Q: The target is a VOC domain-containing protein from Micrococcales.

Target sequence: MIFVNLPVADLQRSRDFFTAVGYEIDERMSNEVAVGVRLGDNLYAMLLVPEFFARFHDHETARPGTSETLVCLSAEDRQQVDEIVDRAAAAGATDVRTGDDQEYMYGRSYTDPDGHVWEIMWMDVAAATQAGALGE

Starting binder: SEIVEEIEEMLPELLNTLTKAAEKGGDSKTAGKALVLMFKAIPIIEKGDEEELKKALEELKEMQAELNQ

This is the structural model for those sequences.
Amino acid sequence: MIFVNLPVADLQRSRDFFTAVGYEIDERMSNEVAVGVRLGDNLYAMLLVPEFFARFHDHETARPGTSETLVCLSAEDRQQVDEIVDRAAAAGATDVRTGDDQEYMYGRSYTDPDGHVWEIMWMDVAAATQAGALGE
Amino acid sequence: SEIVEEIEEMLPELLNTLTKAAEKGGDSKTAGKALVLMFKAIPIIEKGDEEELKKALEELKEMQAELNQ
């Protein structure tokens, strides 16, 4: 299980964005300072207003326009990669990019409204191994 | 089940207690522990047996009591 805490400036904007991408908001994990987002089985994001996020660390909270972490989520096939990223773009995501584009691997990324980078990737591990992409 | 319903009611209550404790300068380690217990309860609600449900409920109750101190 993993949950990722991320600072967001506007909870309603984040709710609208991640719902439009296709994720479920978990209202049991949401209130006026926090929004829980189900990214998949045992995969969650906790979106926190900056003052609540700051309670979990003693450093500076990262600003939009700086990046330390990229969150990469797997997809079942190339079509799901495009569906997720295209919905993100339609919902206002920026910096939409294609990383890997091969028969055995396909990845795209986007930046959400708060400046967090999300990657969506599919890989056929057996085919990638035969092509030598995963170590000889 | 009645245990699942009780856990589901406790999650938002615990989150609100955590939010209020954080506003008053609460301990960040205790806040992190609370989130872990809340997220651990979600898969147990969905597919846990009765023993797992009872344990999850008891852990949430203990965490609520700790946050209220």

A: All structures and binding effects here are model predictions, and none has been measured.

Q: What do the binder substitutions I42E, P43Q and E46I do? I42 rests on target M29 and Y44, P43 grazes N42, and E46 forms a salt bridge with R38.

A: The predicted effect is negative. Q43 hydrogen-bonds to Y44 and E42 pairs with R28, but E42 also sits near the like-charged D26. Lost packing at 42 and the lost R38 bridge may both contribute.

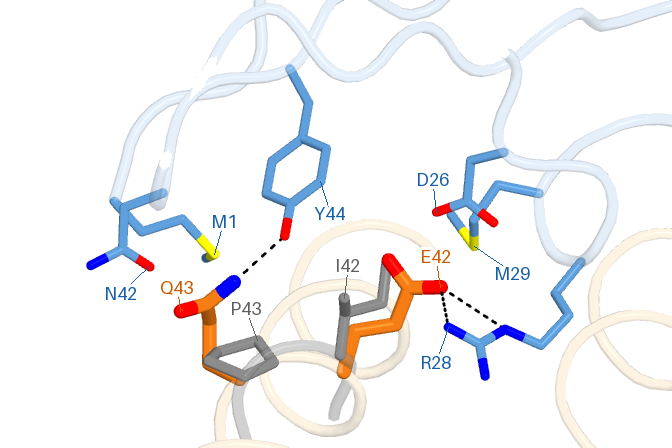
I42E and P43Q near target D26, R28, N42 and Y44, with old side chains gray, new ones orange and target residues blue. Throughout, dashed lines are the polar contacts of just the one model drawn; the text goes by what most predictions agree on, which may be fewer bonds.

Q: And N16K, L35Y and F39L? N16 hydrogen-bonds to target N31, L35 touches F3 and F56, and F39 covers M1, F3, M29, Y44 and M46.

A: Together they have a negative predicted effect. Y35 gains a hydrogen bond to N5, but K16 gives up the N31 bond and L39 loses M1 and Y44. No single cause is isolated.

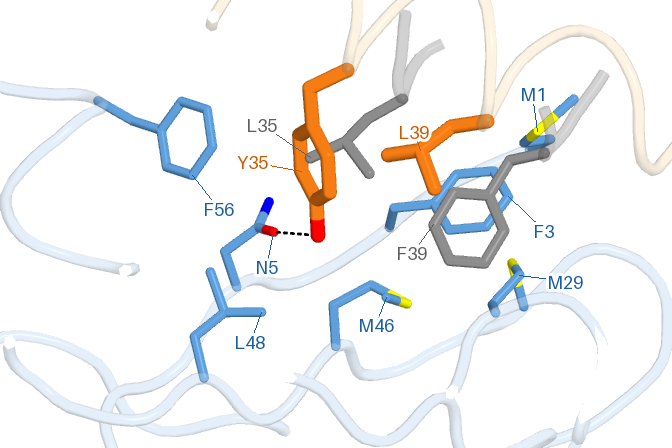
F39L and L35Y near target F3, N5, M46 and F56.

Q: What about L15Y and L18E in the first helix? L15 lies against target M29, S30, N31 and M46, and L18 against F52.

A: The predicted effect is strongly negative, with no reliable binding arrangement. Tyrosine may crowd the site, or glutamate may be costly beside an aromatic ring.

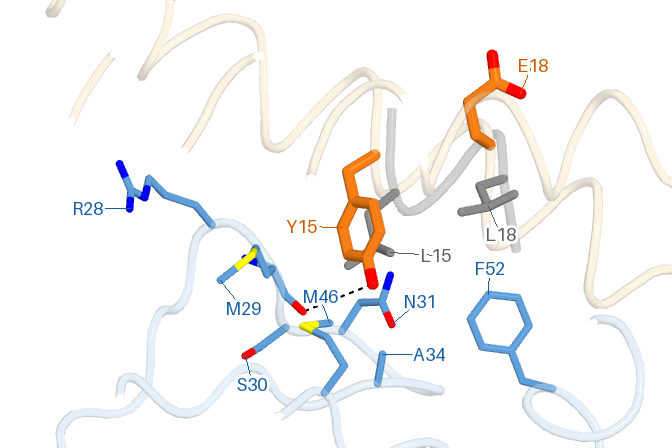
L15Y and L18E with target M29, S30, N31 and F52.

Q: A31, in the binder's second helix, touches target F56. What happens with A31L?

A: This has a positive predicted effect and becomes the template. Leucine reaches R55 as well as F56, probably filling space that alanine leaves open.

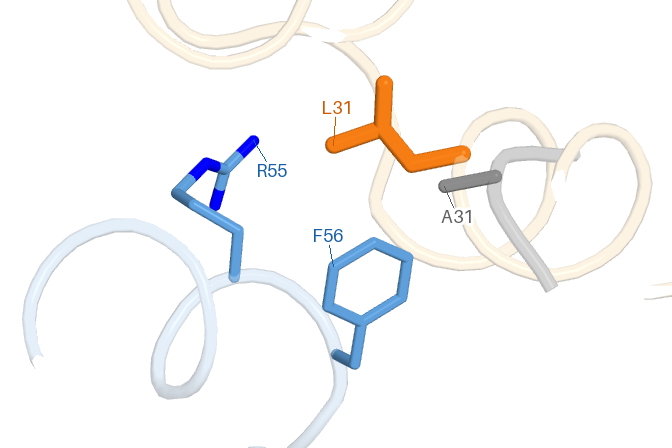
A31L beside target R55 and F56.

Q: How do S28A, L31F and M38G fare? S28 brushes target R55, L31 contacts R55 and F56, and M38 rests on M29.

A: The prediction is negative. F31 meets F52 and F56, while binder L18 loses F52 and G26 loses its backbone bond to R55. The ring may displace its neighbours, though glycine also removes packing and can weaken a helix.

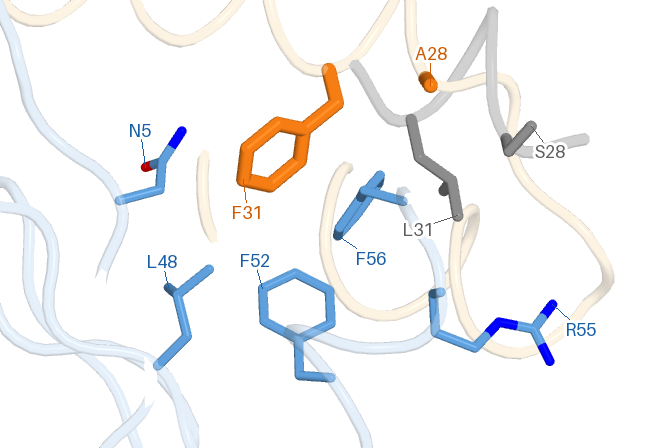
L31F and S28A near target F52, R55 and F56.

Q: What does F39Q do, replacing the ring that lies on target F3, M29, Y44 and M46?

A: Its predicted effect is positive, so it joins the template. Glutamine keeps F3 and M46 and hydrogen-bonds to N5, while binder E46 gains a bond to Y44. A polar partner for N5 plausibly outweighs the lost packing.

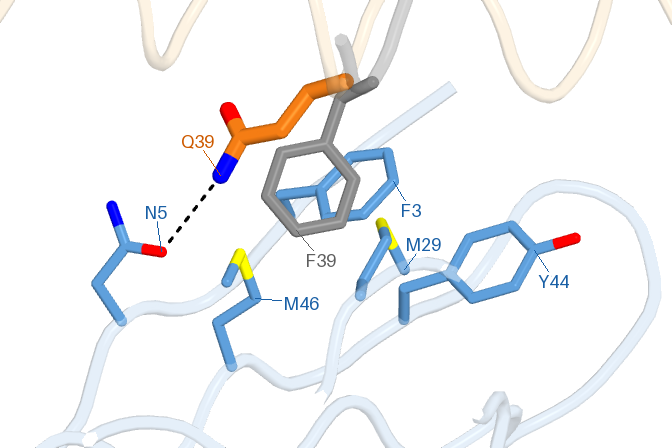
F39Q among target F3, N5, M29, Y44 and M46.

Q: Take L15T, T19F and K47S. L15 contacts target M29, S30 and N31, T19 bonds to N31 and touches V33, and K47 skims N42.

A: A large negative effect is predicted, and the binder finds no dependable placement. Threonine may underfill the leucine's site, and phenylalanine cannot keep the N31 hydrogen bond.

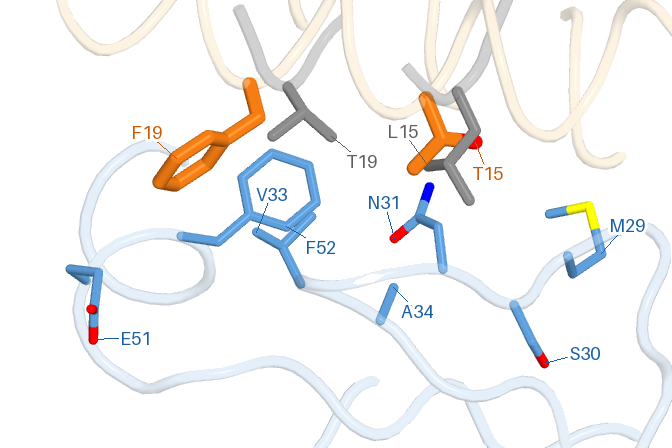
L15T and T19F near target M29, S30, N31 and V33.

Q: Binder E8 leans on target R28 and forms a salt bridge with it. What of E8N?

A: The predicted effect is neutral, and the template stays. Asparagine still touches R28 and hydrogen-bonds to it, so the charge seems dispensable.

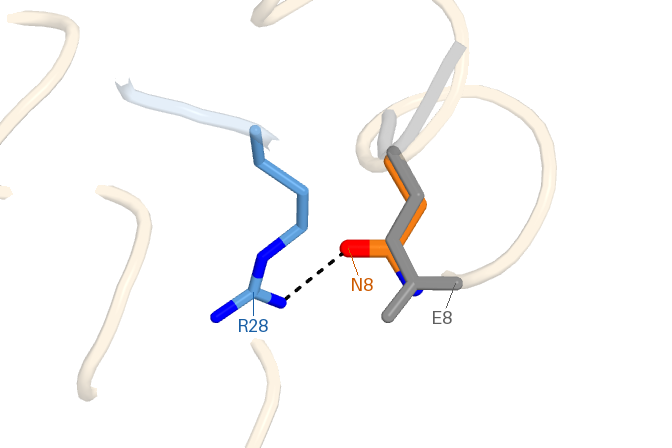
E8N beside target R28.

Q: And E23D, where binder E23 sits near the like-charged target E32?

A: Again the prediction is essentially unchanged, so E23 remains. Aspartate leaves E32 and only grazes R55, suggesting that the repulsion costs little.

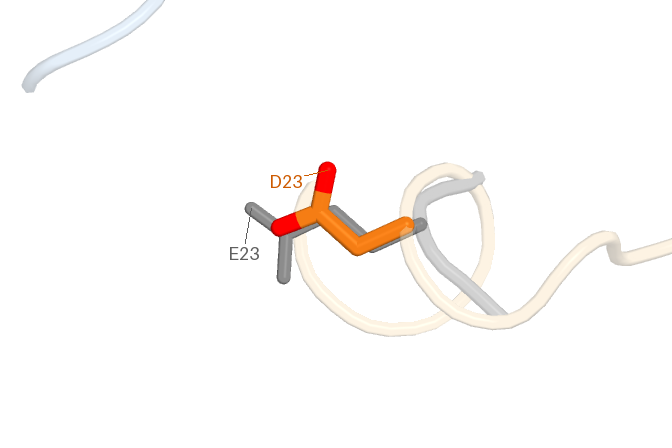
E23D, with no target residue close enough to draw.

Q: What follows from L15E and L35M? L15 sits on target M29, S30 and N31, and L35 on M46 and F56.

A: The effect is predicted to be strongly negative, leaving no trustworthy docking. Burying a charge at 15 is a plausible cause. Every step replacing L15 has unsettled the complex, although each changes something else too.

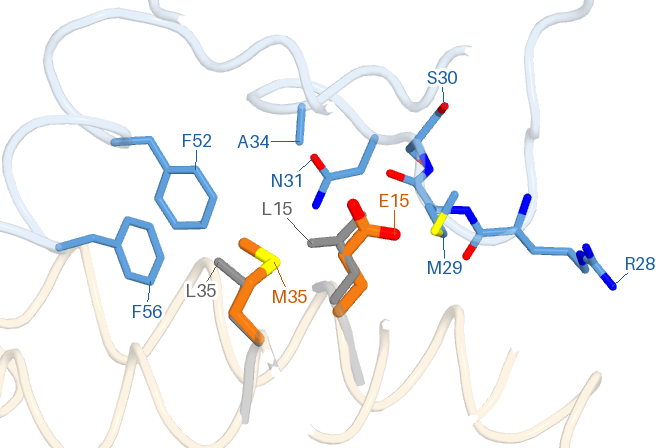
L15E and L35M with target M29, S30, N31 and F56.

Q: Binder L11 lies against target R28. Does L11I matter?

A: It is neutral in the prediction and is not kept. Isoleucine makes the same contact, so either shape appears to suit the arginine's nonpolar stem.

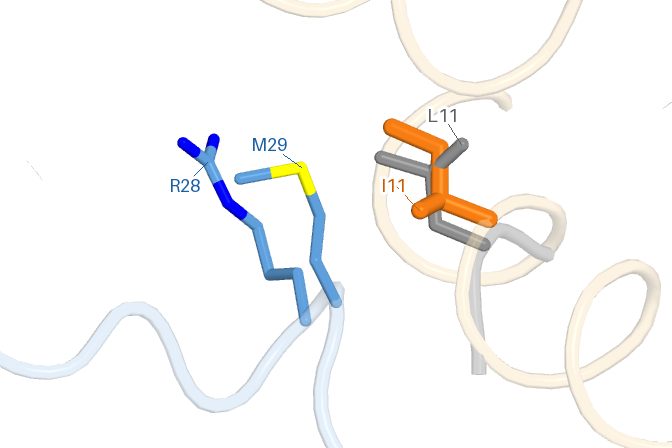
L11I near target R28 and M29.

Q: What about L35R and P43S? L35 contacts target M46 and F56, and P43 touches M1.

A: The pair has a positive predicted effect and enters the template. R35 keeps F56 and hydrogen-bonds to N5, while S43 keeps M1 and bonds to N42. Both add polar contacts, and removing proline may steady the helix, so neither gets sole credit.

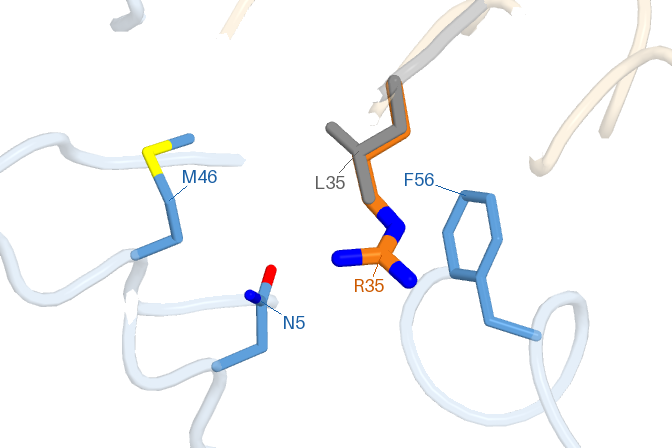
L35R near target N5, M46 and F56.

Q: How does L18D fare, replacing the leucine against target F52?

A: The predicted effect is large and negative, with no credible binding mode. As the only substitution, it suggests that F52 needs a nonpolar neighbour, consistent with the step containing L18E.

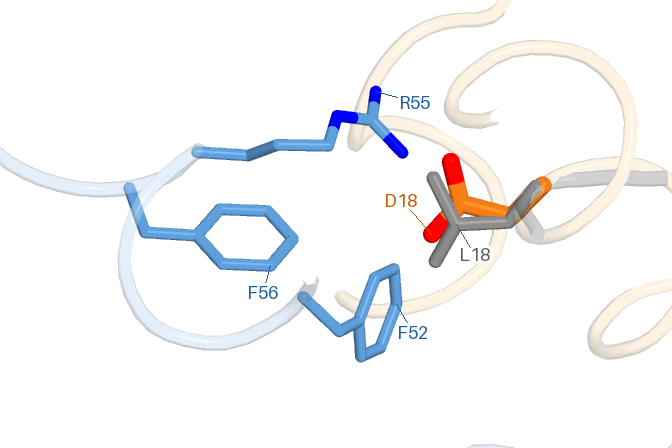
L18D near target F52, R55 and F56.

Q: Consider L18F, I42M and E46G. L18 touches target F52, and I42 touches F3, R28, M29 and Y44. E46 pairs with R38 and bonds to Y44 and the N42 backbone.

A: Here the prediction is strongly negative. F18 reaches F52 and F56, and M42 keeps most contacts, but G46 has no lasting partner. Losing that polar network is a likely cost, though the larger ring may also disturb nearby contacts with R55.

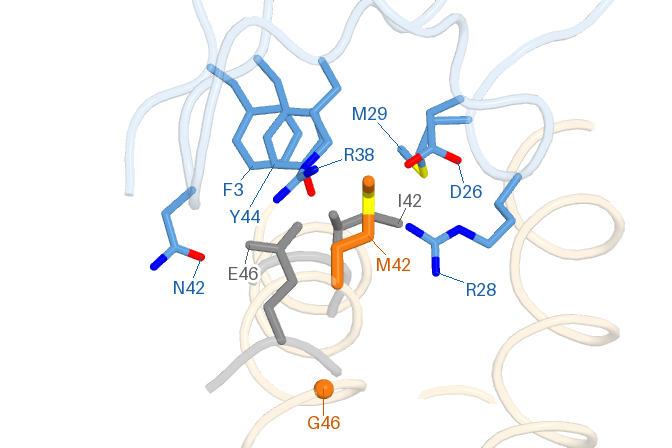
I42M and E46G near target F3, M29, R38, N42 and Y44.

Q: And E8M, L11M and Q39N? E8 and L11 lie on target R28, E8 with a salt bridge, and Q39 touches F3.

A: Their predicted effect is strongly negative. M8 keeps only packing on R28, M11 just brushes R28 and M29, and N39 still meets F3. A looser hold on R28 may contribute, but the contacts do not explain so large a drop.

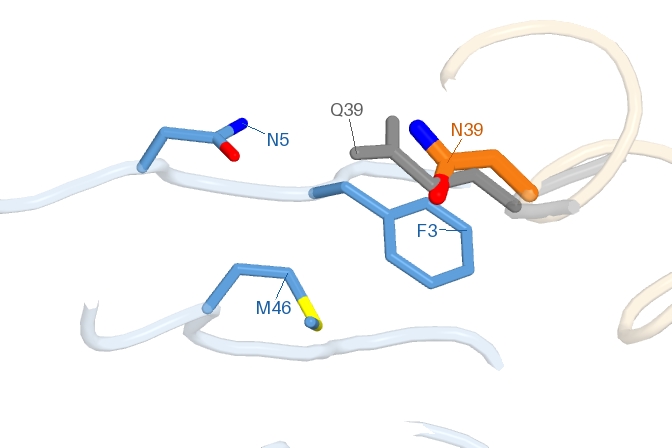
Q39N near target F3, N5 and M46.

Q: What do S28K, I42V and K47H do? S28 grazes target R55, I42 contacts F3, R28, M29 and Y44, and K47 rests on N42.

A: The predicted effect is positive, and all three join the template. K28 lies along R55, pairs with D58 and hydrogen-bonds to the A54 and H57 backbones. H47 adds a bond to D41, and V42 keeps all but R28. The new polar contacts probably help, though their shares are unresolved.

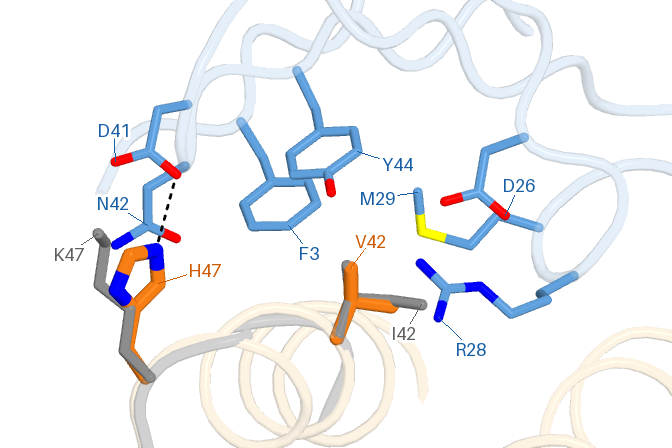
I42V and K47H near target F3, M29, D41, N42 and Y44.

Q: Which design is best overall?

A: The one carrying S28K, A31L, L35R, F39Q, I42V, P43S and K47H. Its predicted binding is far better than the start's, with a confidently modelled interface.

Final binder: SEIVEEIEEMLPELLNTLTKAAEKGGDKKTLGKARVLMQKAVSIIEHGDEEELKKALEELKEMQAELNQ

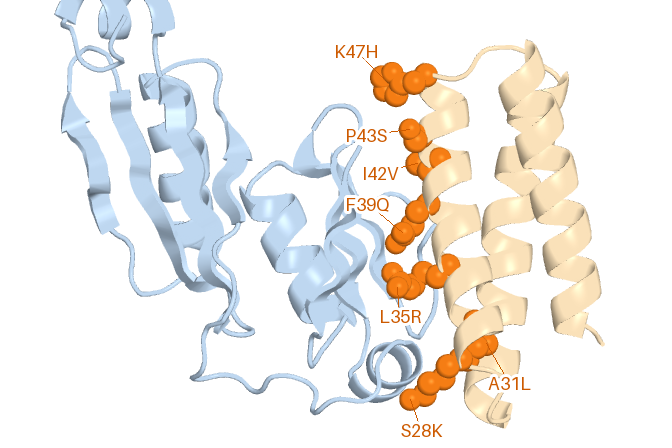
The final complex, with the target pale blue, the binder pale orange and side chains differing from the start as orange spheres.

Q: What does this target want from a binder?

A: The predictions favor nonpolar side chains at the centre: leucine at binder position 15 against target M29 to N31, at 18 against F52 and at 31 against R55 and F56, plus valine or isoleucine at 42 against F3, M29 and Y44.

Around these they favor polar partners: N16 and T19 for target N31, R35 and Q39 for N5, K28 for D58, S43 for N42, H47 for D41, and E46 for R38 and Y44. Positions 8, 11 and 23 tolerate conservative changes.

The clearest thing to avoid is an acidic residue at 18. On evidence from combined substitutions, the predictions also disfavor replacing L15, placing an aromatic ring at 18 or 31, and stripping away the polar contacts of E46.